User: How can a small protein grip a site made largely of β-strands, where backbone groups need hydrogen-bond partners and greasy side chains lie among charged ones? The target is a sensor histidine kinase from Bacteroidales, and the binder has 65 residues.

Target: FLFNTLNTLYGLVITKSDLTESAFVKFTNILKYMYHNASVEKIDVKSEIEYIRQYVELQQLRLNHHTKVIFESHTDQEYVKIPPMILITFVENAFKYGTSSSEDCTVLIRIVVEDGTLLFKTCNSIMREKEQDSPSIGIENCRKRLRLLYPERFTLLTEKDENKREFRTKLIIQLS

Starting binder: MIIRLPADVLVIDAKGVRKAKFALIEVTEEQYQALKAKYGDDVIVVEDPETVEAYRFFFRGAAAQ

Modelled complex:
Amino acid sequence: FLFNTLNTLYGLVITKSDLTESAFVKFTNILKYMYHNASVEKIDVKSEIEYIRQYVELQQLRLNHHTKVIFESHTDQEYVKIPPMILITFVENAFKYGTSSSEDCTVLIRIVVEDGTLLFKTCNSIMREKEQDSPSIGIENCRKRLRLLYPERFTLLTEKDENKREFRTKLIIQLS
Amino acid sequence: MIIRLPADVLVIDAKGVRKAKFALIEVTEEQYQALKAKYGDDVIVVEDPETVEAYRFFFRGAAAQ
């Protein structure tokens, strides 16, 4: 992600794009988020949603017309706390495996926080076969973090639907 | 059942970036009643068969039925 984003920013600079300043600001906000939240245990869910939104908007700059992205978010309270960087791993996987320069594909991301429950879903087209039926190292690291932080209070399901050629992730966390 | 829940929605496709203020979500009758009590008329039941079928095709939960 970071190297691809730097290449995109370089392209915007060379072409003198009107998007250069805003793309650079989004990138620096992502770096600040990663740096500052490496040592904190929990953050406002609003901050993770905004981080993901900026990530998605930067991805849009390097995606072509074949990729459709849907990002949905709902929170009933702005200051509900979640572990930092827990959702972005799944978002990164959705873009990594679900985008194509030559075929139509879709990435869907949904975040719902209601009554102390976080519901998170991703769905991406299967455009790449990295490790068949294996979750990425990032997903398993997130599962280990969730076991420590929310013992018996989370559900993490992944599914590869070969008929629809889709990969789906569902995460439910009881935050309170 | 499928409802419209107030949400921030960002859609990116060949036509550019578009925004909406609601999302479709599948909920139980109990969840609907709680959300309706909290959000009132902003929570709307979706009964249009084509919309329901499109939602279920696109958002089918893996093991969660």

Reply: The starting binder pairs its second strand with target residues 69 to 73, while its helices and loops cover neighboring side chains. Every structure and binding effect here is computed, and none is an experimental finding. Each candidate mutates the incumbent, the best binder so far; mutated residues are the binder's, and their partners are the target's.

User: What about tyrosine in place of Lys38, asparagine in place of Tyr39 and arginine in place of Ala62?

Reply: Lys38 forms salt bridges with target Asp76, Glu114 and Asp115, Tyr39 meets His74 and Glu114, and Ala62 has no steady partner. The candidate scores far below the incumbent, with no reliable pose. Losing a positive charge beside three carboxylates plausibly contributes.

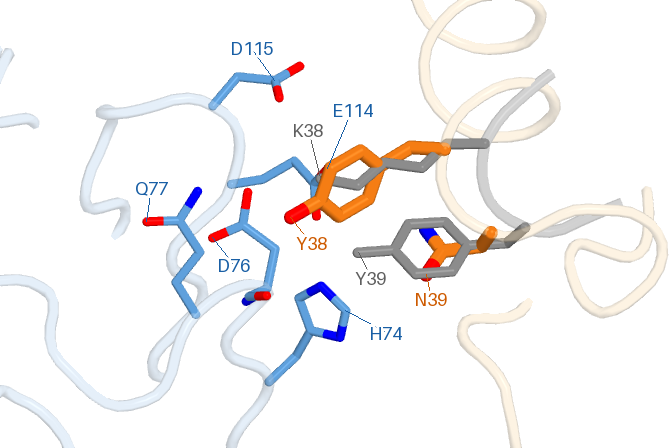
Tyr38 and Asn39 overlaid on the incumbent's pose near His74, Asp76 and Glu114, with old side chains gray, new ones orange and target residues blue. Only one of the repeated predictions is pictured each time, with dashes for its possible hydrogen bonds; the text follows the consensus of the predictions, so the two can differ.

User: Threonine in place of Val9, valine in place of Ile12, asparagine in place of Arg60?

Reply: The originals rest against target Glu72, Gln60 and Val69, and Lys164, respectively. The set is predicted to destabilize the complex greatly, leaving its geometry uncertain. Weaker packing along the paired strand may be responsible.

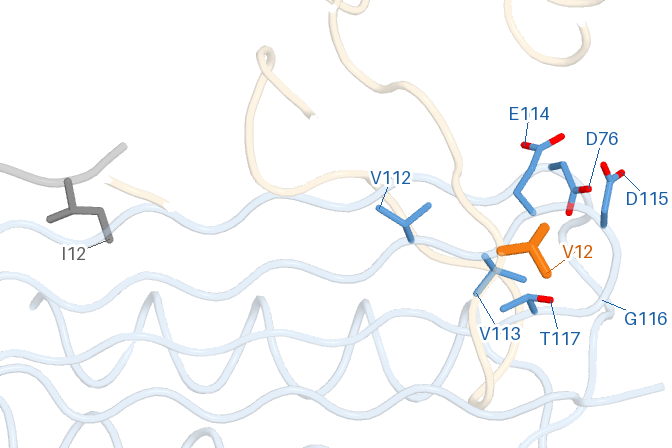
Val12 overlaid on the incumbent's pose, with target Val112 and Glu114.

User: Serine in place of Ala7, tryptophan in place of Asp13, glutamate in place of Phe57?

Reply: Ala7 grazes target Ser73 and His74, Asp13 meets Lys68, and Phe57 lacks a steady partner. This scores far lower, and no dependable structure shows why.

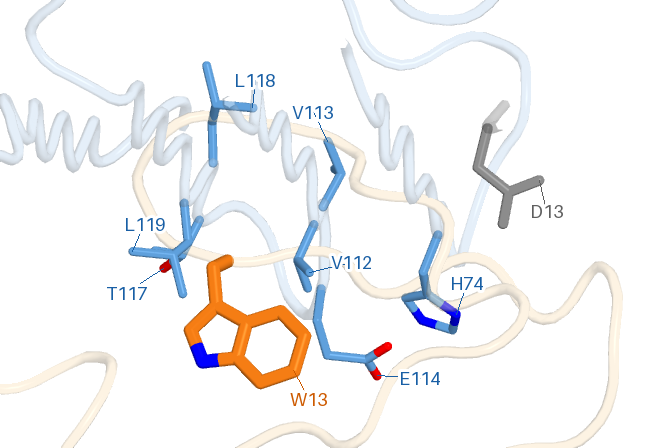
Trp13 overlaid on the incumbent's pose, with target His74 and Val112.

User: Arginine in place of Phe58, with phenylalanine in place of Ala62?

Reply: Phe58 lies against target Ile70, while Ala62 is unengaged. The pair is predicted to stabilize the complex and becomes the incumbent. Arg58 keeps the Ile70 contact. Phe62 spreads over Leu108, Lys121, Thr122, Cys123 and Arg168, with a backbone hydrogen bond to Lys121. Its ring probably buries surface that a methyl cannot reach, though neither mutation is isolated.

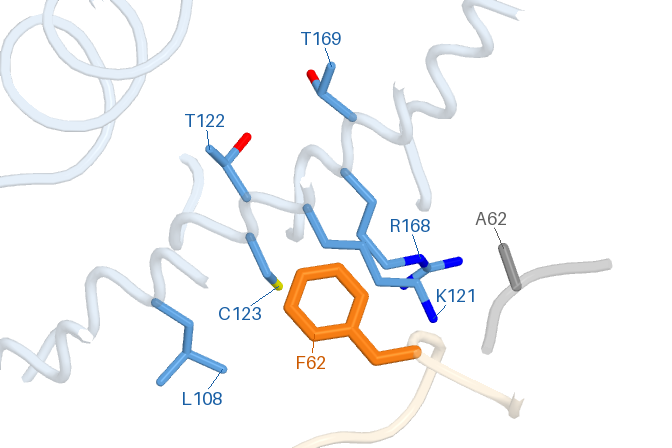
Phe62 with target Leu108, Lys121 and Cys123, the old binder overlaid on the new pose.

User: Glycine in place of Ala7 and alanine in place of Val11?

Reply: Ala7 skims target Ser73 and His74; Val11 packs against Ile70. The candidate falls far below the incumbent and has no trustworthy pose. Glycine may loosen the approach to the paired strand.

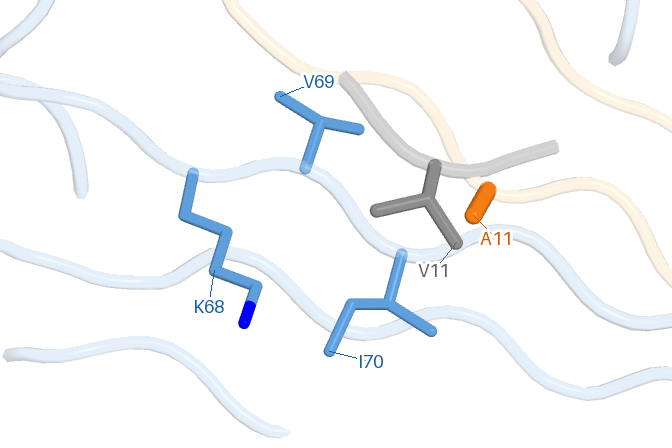
Ala11 with target Lys68, Val69 and Ile70.

User: The same glycine, with aspartate in place of Ala63?

Reply: Ala63's backbone hydrogen-bonds to target Lys121. Heavy destabilization is predicted, with the binder's placement unclear. The recurring glycine is a suspect, but never appears alone.

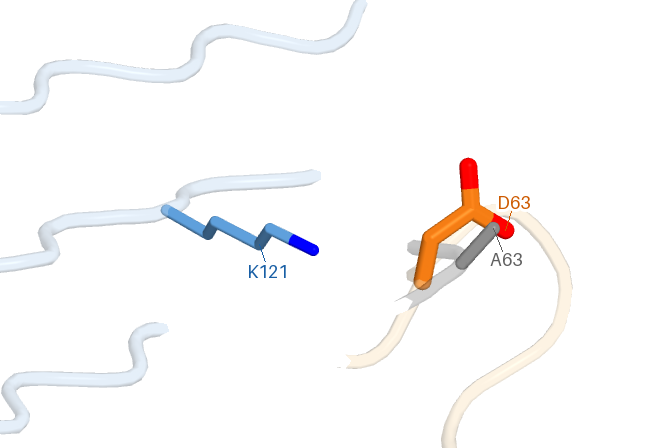
Asp63 with target Lys121.

User: Isoleucine in place of both Ala7 and Leu35?

Reply: Ala7 brushes target Ser73 and His74, and Leu35 leans on Glu114. This scores far below, without settling into a pose. Branching near the backbone could suit the loop or helix poorly.

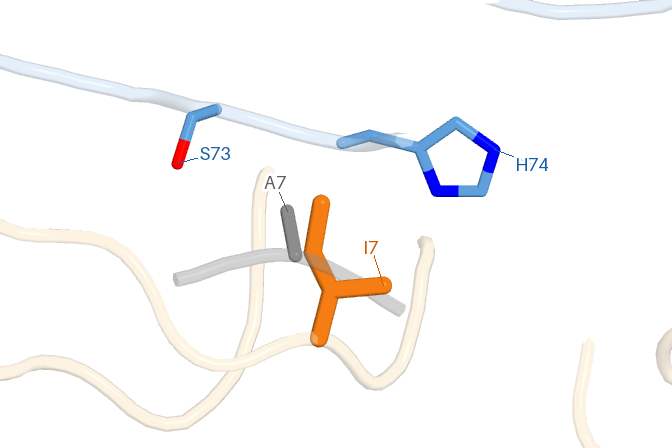
Ile7 overlaid on the incumbent's pose, with target Ser73 and His74.

User: Glutamate in place of Leu10, leucine in place of Ile25, lysine in place of Gln65?

Reply: Leu10 pairs backbones with target Phe71; Ile25 grazes Arg110 and Val112, and Gln65 grazes Leu119 and Lys170. The complex is predicted to be much less stable, with no credible arrangement. Burying a carboxylate at the strand junction might be costly.

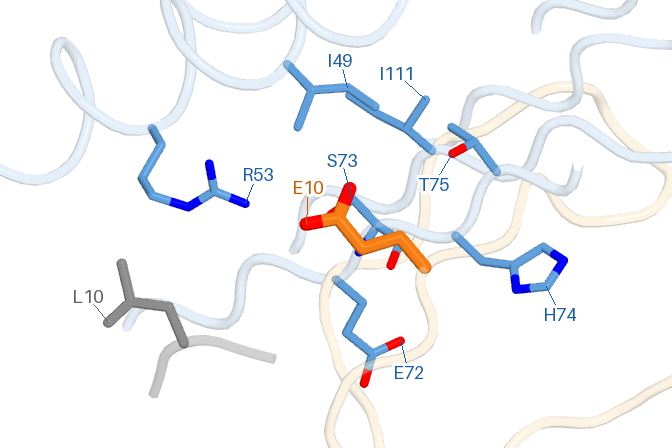
Glu10 overlaid on the incumbent's pose, with target Ile49, Arg53 and Ser73.

User: Alanine in place of Val11, methionine in place of Ala23, isoleucine in place of Val52?

Reply: Val11 touches target Ile70, Ala23 touches Glu72, and Val52 has no steady partner. The candidate scores above the incumbent and replaces it. Met23 reaches Glu72, Arg110 and Val112, its flexible chain likely filling space between them. Ala11 only skims Val69, Ile52 stays unengaged, and Phe62 loses its hydrogen bond. Alanine at 11 is evidently tolerated here.

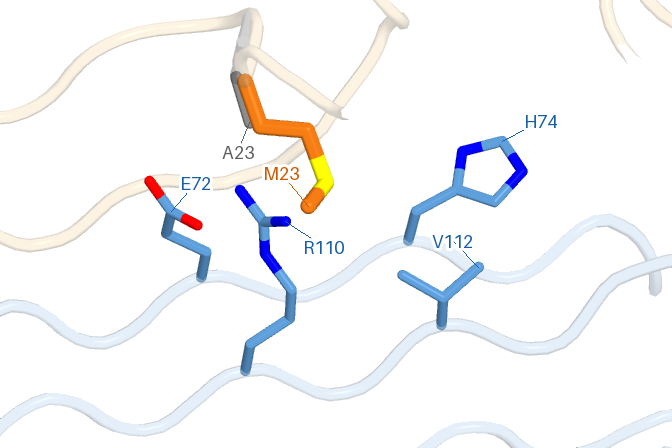
Met23 with target Glu72, Arg110 and Val112.

User: Valine in place of Ala11, with alanine in place of both Met23 and Phe62?

Reply: Ala11 and Met23 sit as just described; Phe62 now covers target Lys121, Leu157, Thr158 and Arg168 through Lys170. These reversions are predicted to destabilize the complex. Ala23 keeps only Glu72, Ala62 scarcely reaches Lys121, and Val11 just brushes Lys68 and Val69. Lost packing is the likely cost.

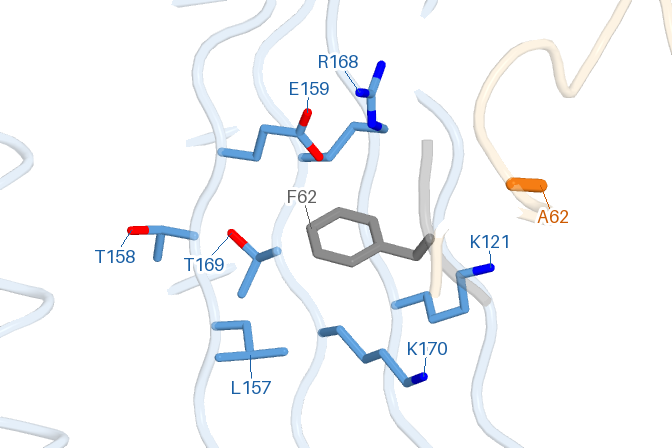
Ala62 with target Lys121, Leu157 and Arg168.

User: Methionine in place of Leu5, lysine in place of Ile44, tyrosine in place of Phe59?

Reply: Leu5 rests on target His74, Ile44 has no steady partner, and Phe59 covers Leu108 and Arg110. Scoring above the incumbent, this candidate takes over. Met5 keeps His74 and Lys44 stays unengaged. Tyr59 lies against Ile70 and hydrogen-bonds to Glu72, plausibly because its hydroxyl suits a carboxylate. Phe62 regains Leu108, Thr122 and Cys123, and binder Arg60 escapes the like charges of Lys164 and Arg168, which may also help.

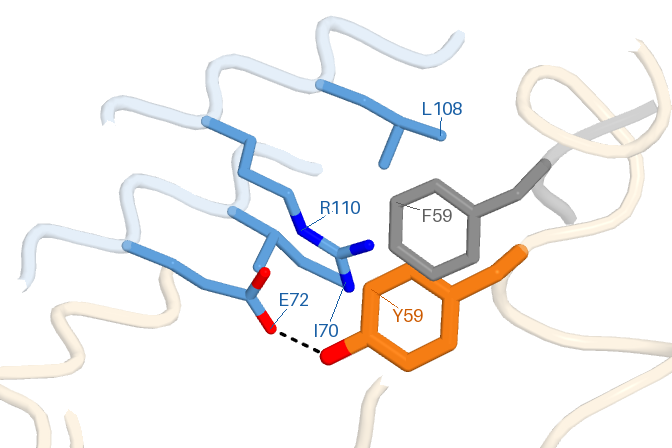
Tyr59 with target Ile70, Glu72 and Leu108.

User: Arginine in place of Val9, glutamine in place of Ile12, asparagine in place of Leu35?

Reply: Val9 meets target Glu72, Ile12 meets Gln60 and Val69, and Leu35 meets Glu114. The candidate scores far below, its pose unresolved. Three nonpolar contacts turn polar, probably sacrificing packing.

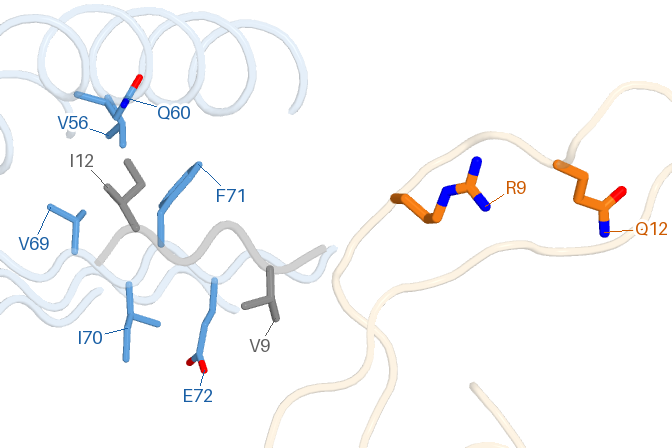
Gln12 and Arg9 overlaid on the incumbent's pose, with target Gln60, Val69 and Glu72.

User: Serine in place of both Ala14 and Ala64, with histidine in place of Tyr59?

Reply: Ala14 touches target His65, Ala64 grazes Lys121, and Tyr59 engages Ile70 and Glu72. Predicted stability is about unchanged, so the incumbent stays. Ser14 keeps His65 and Ser64 has no steady contact. His59 meets Leu108 and hydrogen-bonds to Arg110, perhaps substituting for the Glu72 bond.

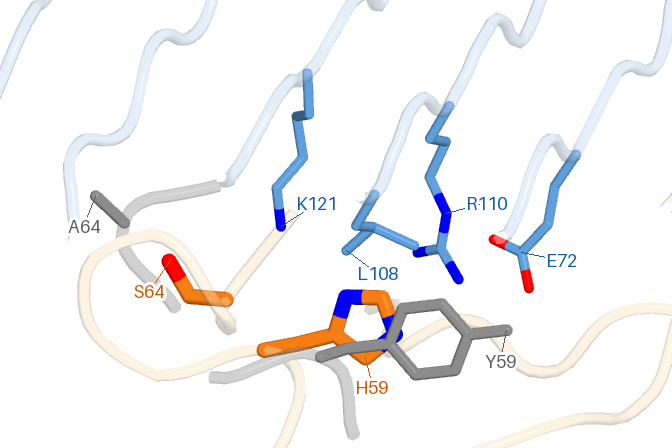
His59 and Ser64 with target Leu108, Arg110 and Lys121, the old binder overlaid on the new pose.

User: Alanine in place of both Met23 and Phe62, with phenylalanine in place of Tyr59?

Reply: Met23 covers target Glu72 and Val112, Phe62 spans Leu108, Arg110 and Lys121 through Cys123, and Tyr59 bonds to Glu72. A large destabilization is predicted. Ala23 hardly reaches Glu72, Ala62 makes only a backbone bond to Lys121, and Phe59 touches Glu72 and Leu108 without hydrogen bonding. The packing and polar losses probably add up.

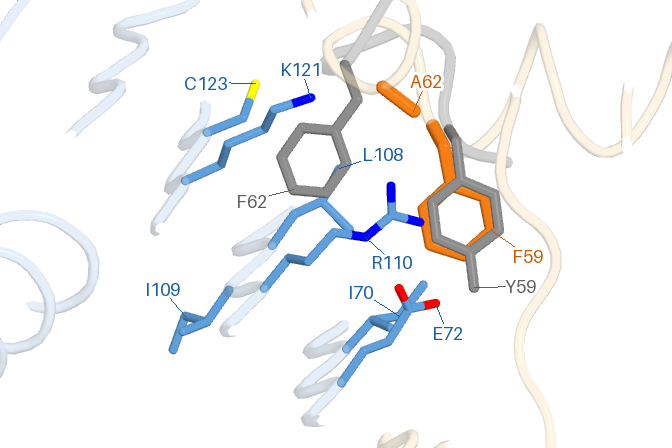
Ala62 and Phe59 with target Glu72, Leu108 and Lys121.

User: Glutamate in place of Asp8, isoleucine in place of Val9, tyrosine in place of Leu10?

Reply: Asp8 and Leu10 pair backbones with target Ser73 and Phe71; Val9 touches Glu72, and Leu10 also touches Val56. This scores far below the incumbent. The pairing survives, Ile9 keeps Glu72, and Arg53 gains a salt bridge from Glu8 and a hydrogen bond from Tyr10. However, Val56 packing disappears, as do binder contacts from Val17, Ile25 and Tyr59, suggesting that the bulkier strand shifts the fit.

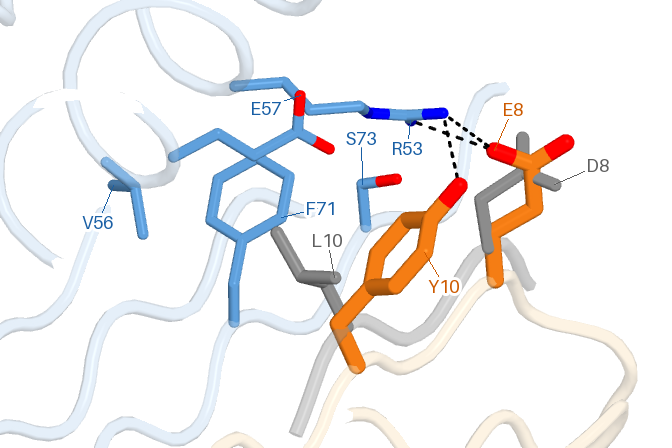
Tyr10 and Glu8 with target Arg53, Val56 and Phe71.

User: Valine in place of Ala7, threonine in place of Val9, methionine in place of Leu24?

Reply: Ala7 skims target Ser73 and His74, Val9 meets Glu72, and Leu24's backbone bonds to Arg110. These mutations are predicted to destabilize the complex severely. With no reliable pose, the cause remains open.

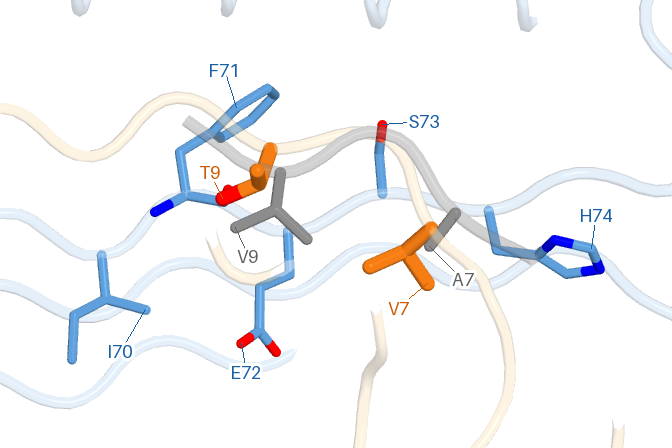
Thr9 and Val7 with target Glu72, Ser73 and His74.

User: Which design is best overall?

Reply: The incumbent carrying Met5, Ala11, Met23, Lys44, Ile52, Arg58, Tyr59 and Phe62, which scores far above the start and has a confidently modelled interface.

Final binder: MIIRMPADVLAIDAKGVRKAKFMLIEVTEEQYQALKAKYGDDVKVVEDPETIEAYRFRYRGFAAQ

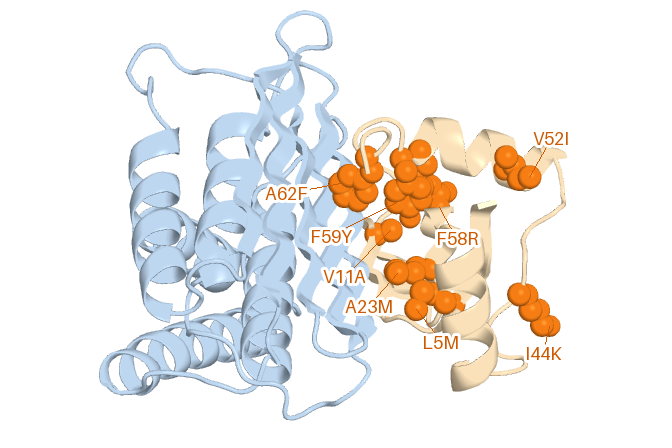
The final complex, with the target pale blue, the binder pale orange and mutated side chains as orange spheres.

User: What does this target want from a binder?

Reply: The predictions favor backbone pairing through binder positions 8, 10 and 12, with Val9, Leu10 and Ile12 supplying nonpolar packing. Binder Lys38 and Tyr39 suit the acidic patch around target Glu114. Across the sheet, the predictions favor a long nonpolar chain at 23, a hydrogen-bonding ring at 59, and phenylalanine at 62 over target Leu108 and Cys123.

They disfavor shrinking 23 and 62 together, making the paired strand's nonpolar residues polar or bulkier, and replacing Ala7. Because mutations come in groups, each of these single-position preferences remains an inference.